# Fitting a minibinder to a barstar domain

How does a small protein grip a surface that is greasy in places and polar in others? The site on this target, a barstar (barnase inhibitor) domain-containing protein from Brucellaceae, mixes tryptophan and leucine with glutamines and aspartates. Covering it means displacing water from very different kinds of side chain.

Target sequence: MLPVYEIDCTGIENPDDLWRRYLSAVPAQDPESFGYTLDSFWDAVQWQGPGWPGECELVFRNTEALAQLKTRGGQPFLDAFRRLVADTDLVTIRLA

Starting binder, 86 residues: HNVLTINPKGSSVEEIRDQAKEVSKEFKRIEDLKILLEYIDYYEDILEKLENDKNLSEIEKSFKGIIKGLLKKMEKEYEKVKKAQQ

A model of the two together, with the target as the first chain:
């Protein structure tokens, strides 16, 4: 039975807050090297880069809080996040 | 036909990860199911040896995790190619 880690997105106002909550919720490998971006998170969960949580299920709850966030390129953060999580292998990611 | 390999000796974890990404790119260009199975068989053998070794270094533990993820990607791609040829 794989671990399940829940990340509550309530009250998040910027992407850095999301990543801080993520790193607080999971036993991340090499968390000091995590780059605090979607690309860094992808590298962590898909390629065992810094921030790797182990084989697990990640449940991001209340993700409507992320609806107003933008990437550094100005794109809707939540849309980019949804596309990313759809294609993971060893880490199952649910958005609730 | 030669399976593209990963050399963990003398490599950092980052270098091992980069090699695995190159293997994945090459694997995705292959349309011959026999060659795809050779890749999967090769990396399954590596994973089995790593799983049976109780004295892995920290780099070897990282290598094992990278191989697990790579195999899962290869299995998905194999099934995609197999289905496309039916």
């Amino acid at each position: 039975m794989l671990p399940v880690y829940e990340i509550d997105c309530t009250g998040i106002e910027n992407p850095d807050d999301l990543w801080r909550r993520y790193l607080s919720a999971v036993p991340a490998q090499d968390p000091e090297s995590f780059g605090y971006t979607l690309d860094s998170f992808w590298d962590a969960v898909q390629w065992q880069g810094p921030g790797w949580p182990g084989e697990c299920e990640l449940v991001f709850r209340n993700t409507e809080a992320l609806a107003q966030l933008k990437t550094r390129g100005g794109q809707p953060f939540l849309d980019a996040f949804r596309r990313l999580v759809a294609d993971t292998d060893l880490v199952t990611i649910r958005l609730a | 036909h030669n399976v593209l390999t990963i050399n963990p000796k003398g490599s950092s974890v980052e270098e091992i990860r980069d090699q695995a990404k190159e293997v994945s790119k090459e694997f995705k260009r292959i349309e011959d199911l026999k060659i795809l199975l050779e890749y999967i068989d090769y990396y399954e053998d590596i994973l089995e040896k790593l799983e049976n070794d109780k004295n892995l270094s920290e780099i070897e533990k990282s290598f094992k995790g990278i191989i697990k993820g790579l195999l899962k990607k290869m299995e998905k791609e194999y099934e995609k190619v197999k289905k496309a040829q039916q």

Every structure and every effect on binding described here is computed, not measured. Each variant is made from the incumbent, the best design so far, and compared with it. Residues belong to the binder unless marked as the target's.

## Helices 1 and 3

Q: With leucine in place of Ser24 and lysine in place of Gly65, does the binder hold the target any differently?

A: Yes, it is predicted to hold on better. The starting design has no reliable placement on the target. Now Leu24 rests against target Trp47, and Lys65 makes a backbone hydrogen bond with target Gln48. Leucine plausibly suits an aromatic ring better than serine does, though either swap could be responsible. Both carry forward.

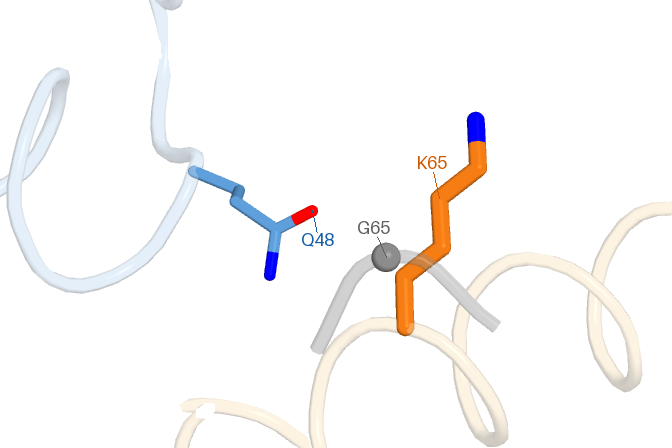
Lysine in place of Gly65 beside target Gln48, with the old residue gray, the new one orange and the target blue. Dashes in these pictures mark polar contacts in a single prediction; the text goes by what most predictions agree on, which may be fewer bonds.

Q: Do leucine in place of Lys21 and isoleucine in place of Lys73 hurt or help?

A: They hurt predicted binding badly, leaving no convincing complex. In the incumbent, these lysines touch target Trp47 and form salt bridges, Lys21 with target Asp43 and Lys73 with target Asp89. Lysine offers a greasy stem and a charged tip, whereas the replacements offer only grease.

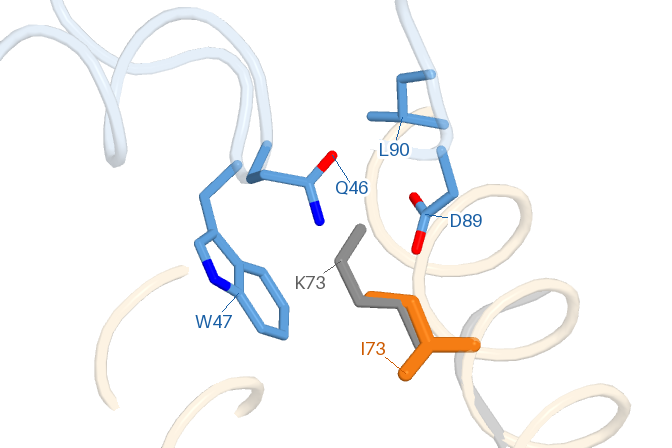
Isoleucine in place of Lys73, overlaid on the earlier pose, with target Gln46, Trp47 and Asp89.

Q: Would threonine in place of Ile66 and leucine in place of Gly69 be a step backward?

A: No, a predicted step forward. The old residues only graze the target. Thr66 now meets target Trp47, and Leu69 nestles against target Trp47, Gln48 and Leu90, probably filling space that glycine leaves empty. Leu70 also reaches the tryptophan. This packing seems to outweigh the hydrogen bonds that Arg17 and Lys65 lose. The variant becomes the incumbent.

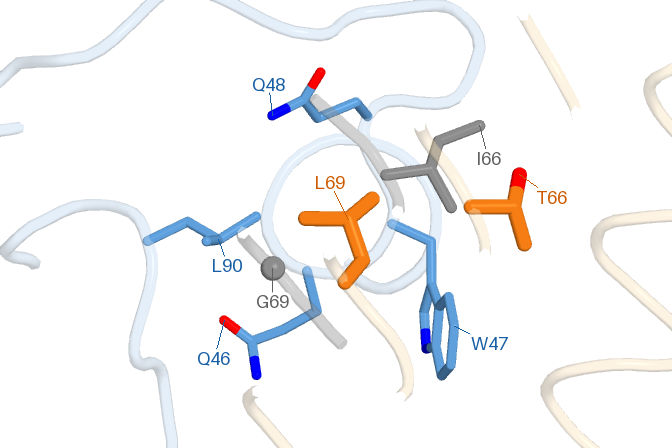
Threonine in place of Ile66 and leucine in place of Gly69, with target Trp47, Gln48 and Leu90.

Q: With glycine in place of Lys65 and serine in place of Lys73, is binding better or worse than the incumbent's?

A: Far worse in the prediction, with no dependable placement. Lys65 normally lies against target Gln48, while Lys73 supplements its salt bridge with a hydrogen bond to the backbone of target Gln46. Such short replacements probably cannot span those gaps.

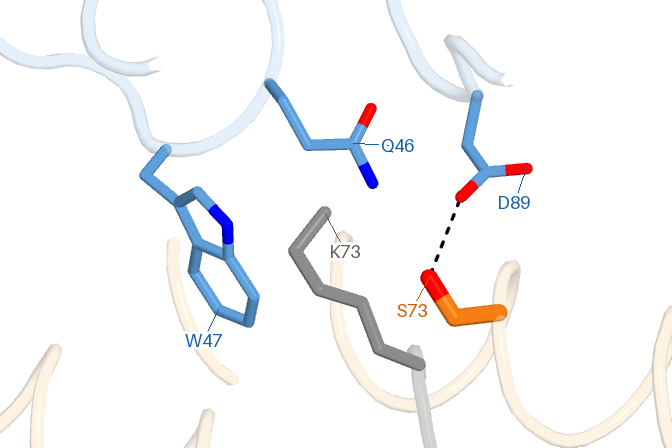
Serine in place of Lys73, with target Gln46, Trp47 and Asp89.

## The contact face and its surroundings

Q: Do glutamate in place of Asp45 and glutamine in place of Glu77 change the binder's hold?

A: Not really; the modelled hold is about the same. Neither position keeps contact with the target, before or after. The incumbent stays.

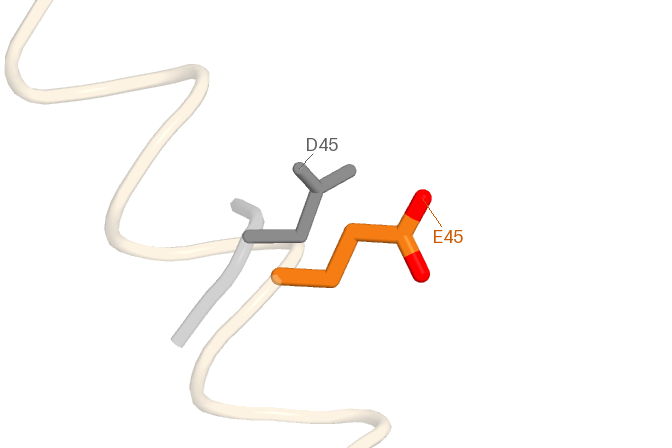
Glutamate in place of Asp45, with no target residue near enough to draw.

Q: Do threonine in place of Arg17 and arginine in place of Lys21 help or hurt?

A: They hurt greatly, and no trustworthy complex is predicted. The incumbent's Arg17 lies along target Trp47 and Gly49, which threonine may be too short to do. Arginine preserves the charge at position 21 but alters the shape. Either change could be at fault.

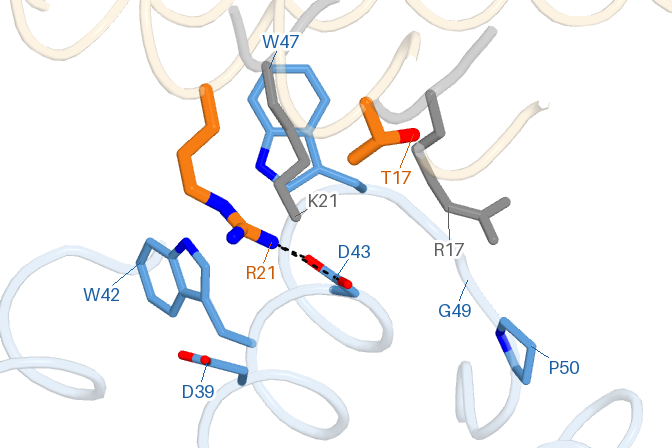
Threonine in place of Arg17 and arginine in place of Lys21, with target Asp43, Trp47 and Gly49.

Q: Would arginine in place of Lys21 and serine in place of Lys73 set the binder back?

A: Yes, predicted binding worsens sharply and the placement becomes uncertain. Serine cannot form a salt bridge with target Asp89. Each swap has already appeared in a poor variant, but never alone, so their separate costs are unknown.

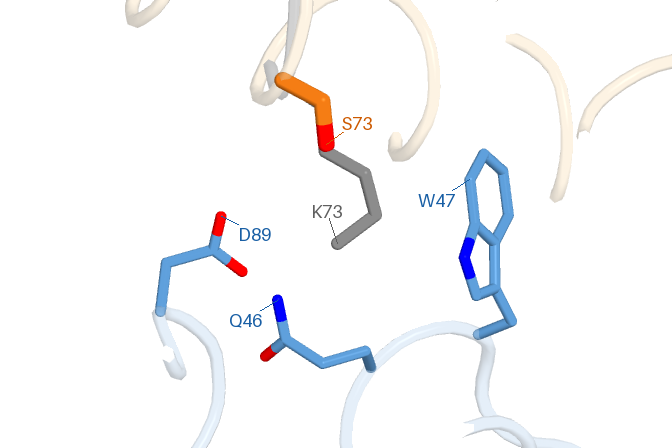
Serine in place of Lys73, overlaid on the earlier pose, with target Gln46, Trp47 and Asp89.

Q: Would a variant with serine in place of Arg17 and histidine in place of Leu69 bind better or worse?

A: Much worse, as computed, with no settled binding arrangement. Serine lacks arginine's reach toward target Trp47 and Gly49. Histidine puts a rigid, polar ring where leucine meets target Trp47, Gln48 and Leu90, and may fit there poorly.

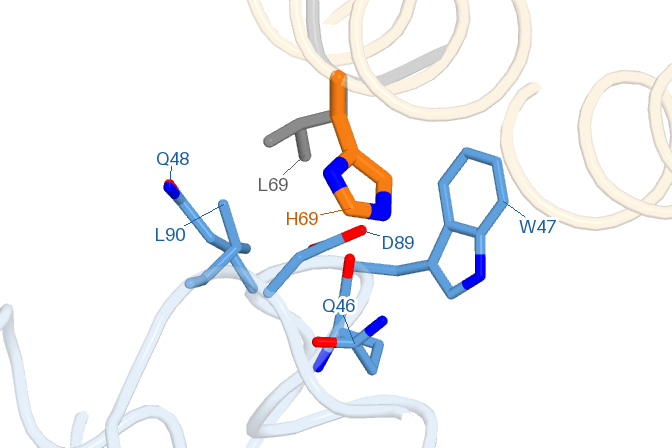
Histidine in place of Leu69, overlaid on the earlier pose, with target Trp47, Gln48 and Leu90.

Q: With alanine in place of Val13 and lysine in place of Glu44, does the binder hold on any differently?

A: Yes, it is predicted to hold on far better. Neither position steadily touches the target, so direct contacts do not explain this. Elsewhere, Arg17 gains a salt bridge with target Asp43, while Lys76 loses one with target Asp87. A more positive binder may suit this acidic site, but that is conjecture. Both swaps carry forward.

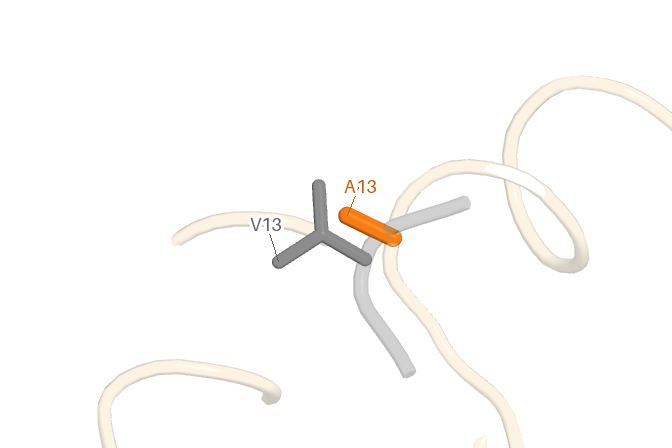
Alanine in place of Val13, with no target residue near enough to draw.

## Around the target's tryptophan and aspartates

Q: Do phenylalanine in place of Leu70 and asparagine in place of Lys76 hurt or help?

A: They hurt modelled binding. Phe70 still touches target Trp47, but Asn76 gives up a salt bridge with target Asp89, and Lys73 loses its own bridge to that residue. Lost charge pairing is a plausible cause, although the bulkier ring may contribute.

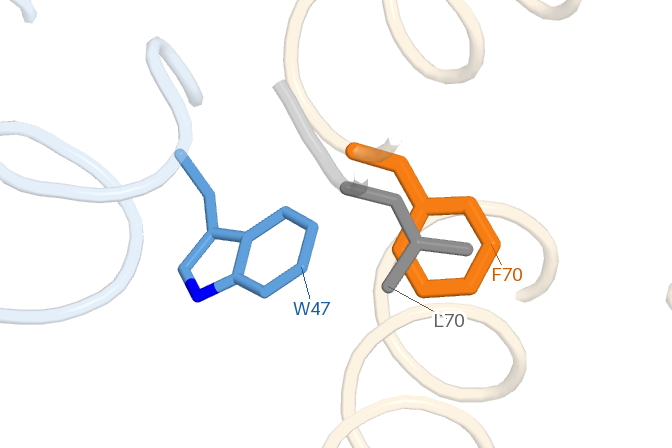
Phenylalanine in place of Leu70, beside target Trp47.

Q: Would glutamate in place of Arg17 and alanine in place of Lys65 be a step backward?

A: Yes, a large one, with no credible complex predicted. Glutamate puts a negative charge where arginine pairs with target Asp43, so repulsion is likely. Alanine also shortens the side chain that rests on target Gln48.

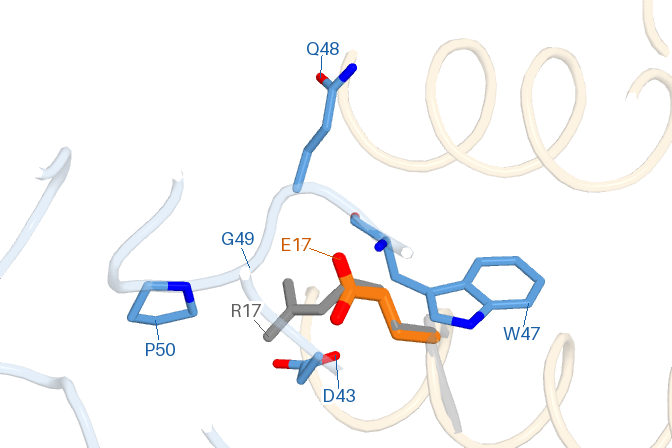
Glutamate in place of Arg17, overlaid on the earlier pose, with target Asp43, Trp47 and Gly49.

Q: With tyrosine in place of Phe63 and glycine in place of Leu69, is binding better or worse than the incumbent's?

A: It is expected to be far worse. Position 63 makes no lasting contact either way. Gly69 merely brushes target Gln48, abandoning target Trp47 and Leu90, and Thr66 also slips off the tryptophan. The contacts suggest that the missing leucine is the trouble.

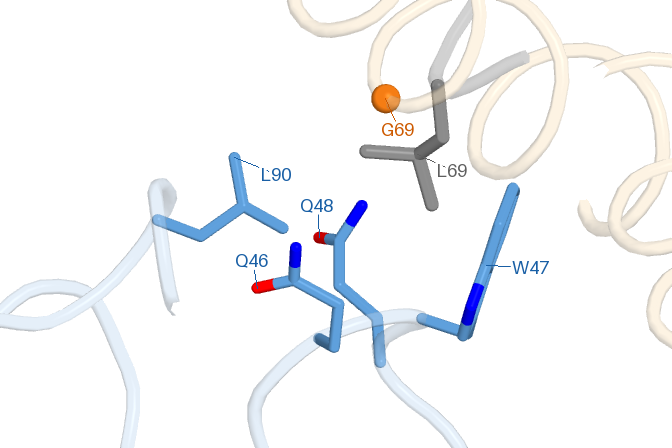
Glycine in place of Leu69, with target Trp47, Gln48 and Leu90.

Q: Does glutamate in place of both Arg17 and Ile59 alter the binder's hold?

A: Yes, the predicted hold is far weaker and the placement unreliable. Ile59 has no steady target contact, so the charge reversal beside target Asp43 is the likelier cause, though Glu59 could disturb the binder itself.

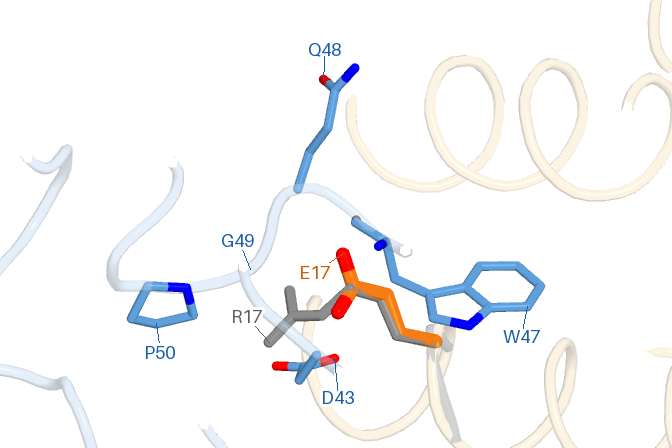
Glutamate in place of Arg17, superimposed on the earlier pose, near target Asp43, Trp47 and Gly49.

Q: Do lysine in place of Arg17 and threonine in place of Lys21 help or hurt?

A: They hurt computed binding severely. Lys17 keeps the salt bridge with target Asp43 but misses target Gly49. Thr21 hydrogen-bonds to target Trp47 but no longer pairs with the aspartate. Leu24 leaves the tryptophan, and Leu69 leaves target Leu90. New salt bridges, from Lys28 to target Asp89 and Lys72 to target Glu55, apparently cannot compensate.

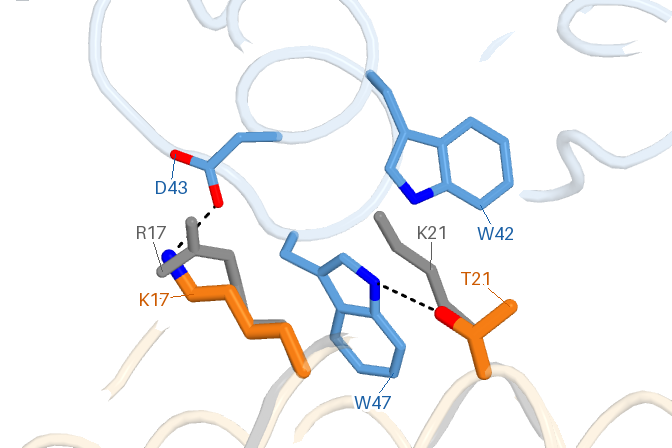
Lysine in place of Arg17 and threonine in place of Lys21, with the old binder overlaid on the new pose, beside target Trp42, Asp43 and Trp47.

Q: Would phenylalanine in place of Leu70 and isoleucine in place of Lys73 set the binder back?

A: Yes, a long way, and the prediction finds no clear placement. Isoleucine's side chain can neither hydrogen-bond to the backbone of target Gln46 nor pair with target Asp89. Phenylalanine's share of the loss remains unresolved.

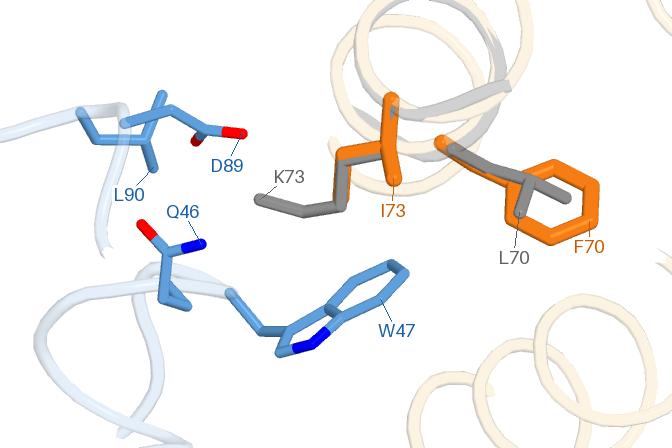
Phenylalanine in place of Leu70 and isoleucine in place of Lys73, overlaid on the earlier pose, with target Gln46, Trp47 and Asp89.

Q: Would a variant with asparagine in place of Arg17 and tyrosine in place of Lys73 bind better or worse?

A: Far worse, as modelled. Tyr73 keeps the hydrogen bond to the backbone of target Gln46 and still touches target Trp47, which Asn17 only skims. Neither new residue forms a salt bridge, and Thr66 and Leu70 lose the tryptophan. Hydrogen bonding seems a poor substitute for the lost charge pairing and packing.

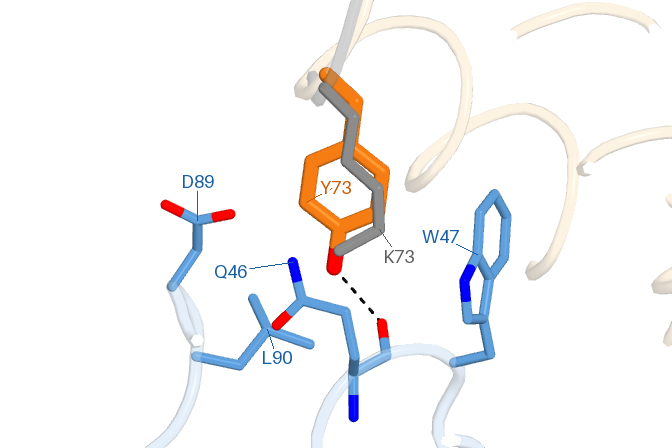
Tyrosine in place of Lys73, with target Gln46, Trp47 and Asp89.

## Helices 2 and 3

Q: With glutamine in place of Leu37 and tyrosine in place of Phe63, does the binder hold on any differently?

A: Not really; predicted binding is about the same, and the incumbent stays. Neither position steadily contacts the target. Because Tyr63 appears tolerated here, its earlier poor showing more probably reflects the accompanying glycine in place of Leu69.

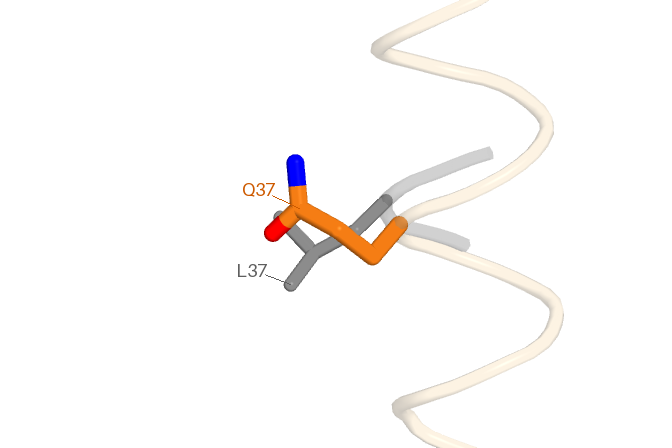
Glutamine in place of Leu37, with no target residue near enough to draw.

## The whole interface

The best design carries Ala13, Leu24, Lys44, Lys65, Thr66 and Leu69. It is predicted to bind far better than the start, with a confidently modelled interface.

Final sequence: HNVLTINPKGSSAEEIRDQAKEVLKEFKRIEDLKILLEYIDYYKDILEKLENDKNLSEIEKSFKKTIKLLLKKMEKEYEKVKKAQQ

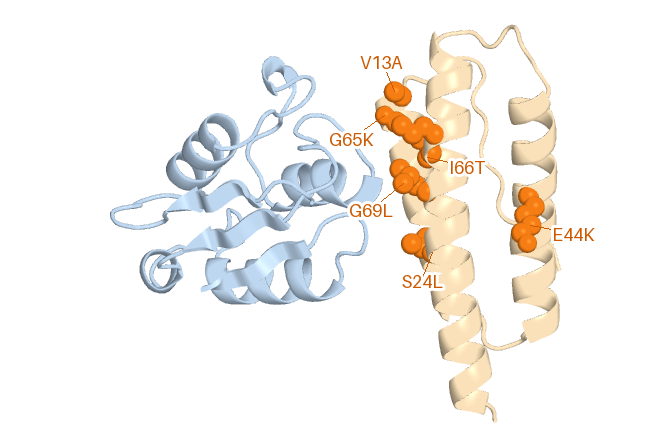
The final complex, with the target pale blue, the binder pale orange and side chains that differ from the start as orange spheres.

The predictions favor surrounding target Trp47 from two helices, with Ala20 and Leu24 on helix 1 and Thr66, Leu69 and Leu70 on helix 3. Position 69 appears to want a substantial nonpolar side chain that also reaches target Gln48 and Leu90, which Lys65 and Lys72 respectively help cover.

Around that core, they favor long, positive side chains. Arg17 and Lys21 pair with target Asp43, Lys28 with target Asp87, and Lys73 and Lys76 with target Asp89. Arg17, Lys21 and Lys73 also lie against the tryptophan, so shape probably matters alongside charge.

Since the swaps come in pairs, advice on single positions is inference. The predictions argue against short, neutral or acidic replacements for Arg17, uncharged residues at 21, 73 or 76, and glycine or histidine at 69. Even exchanging lysine and arginine at 17 or 21 should not be assumed harmless.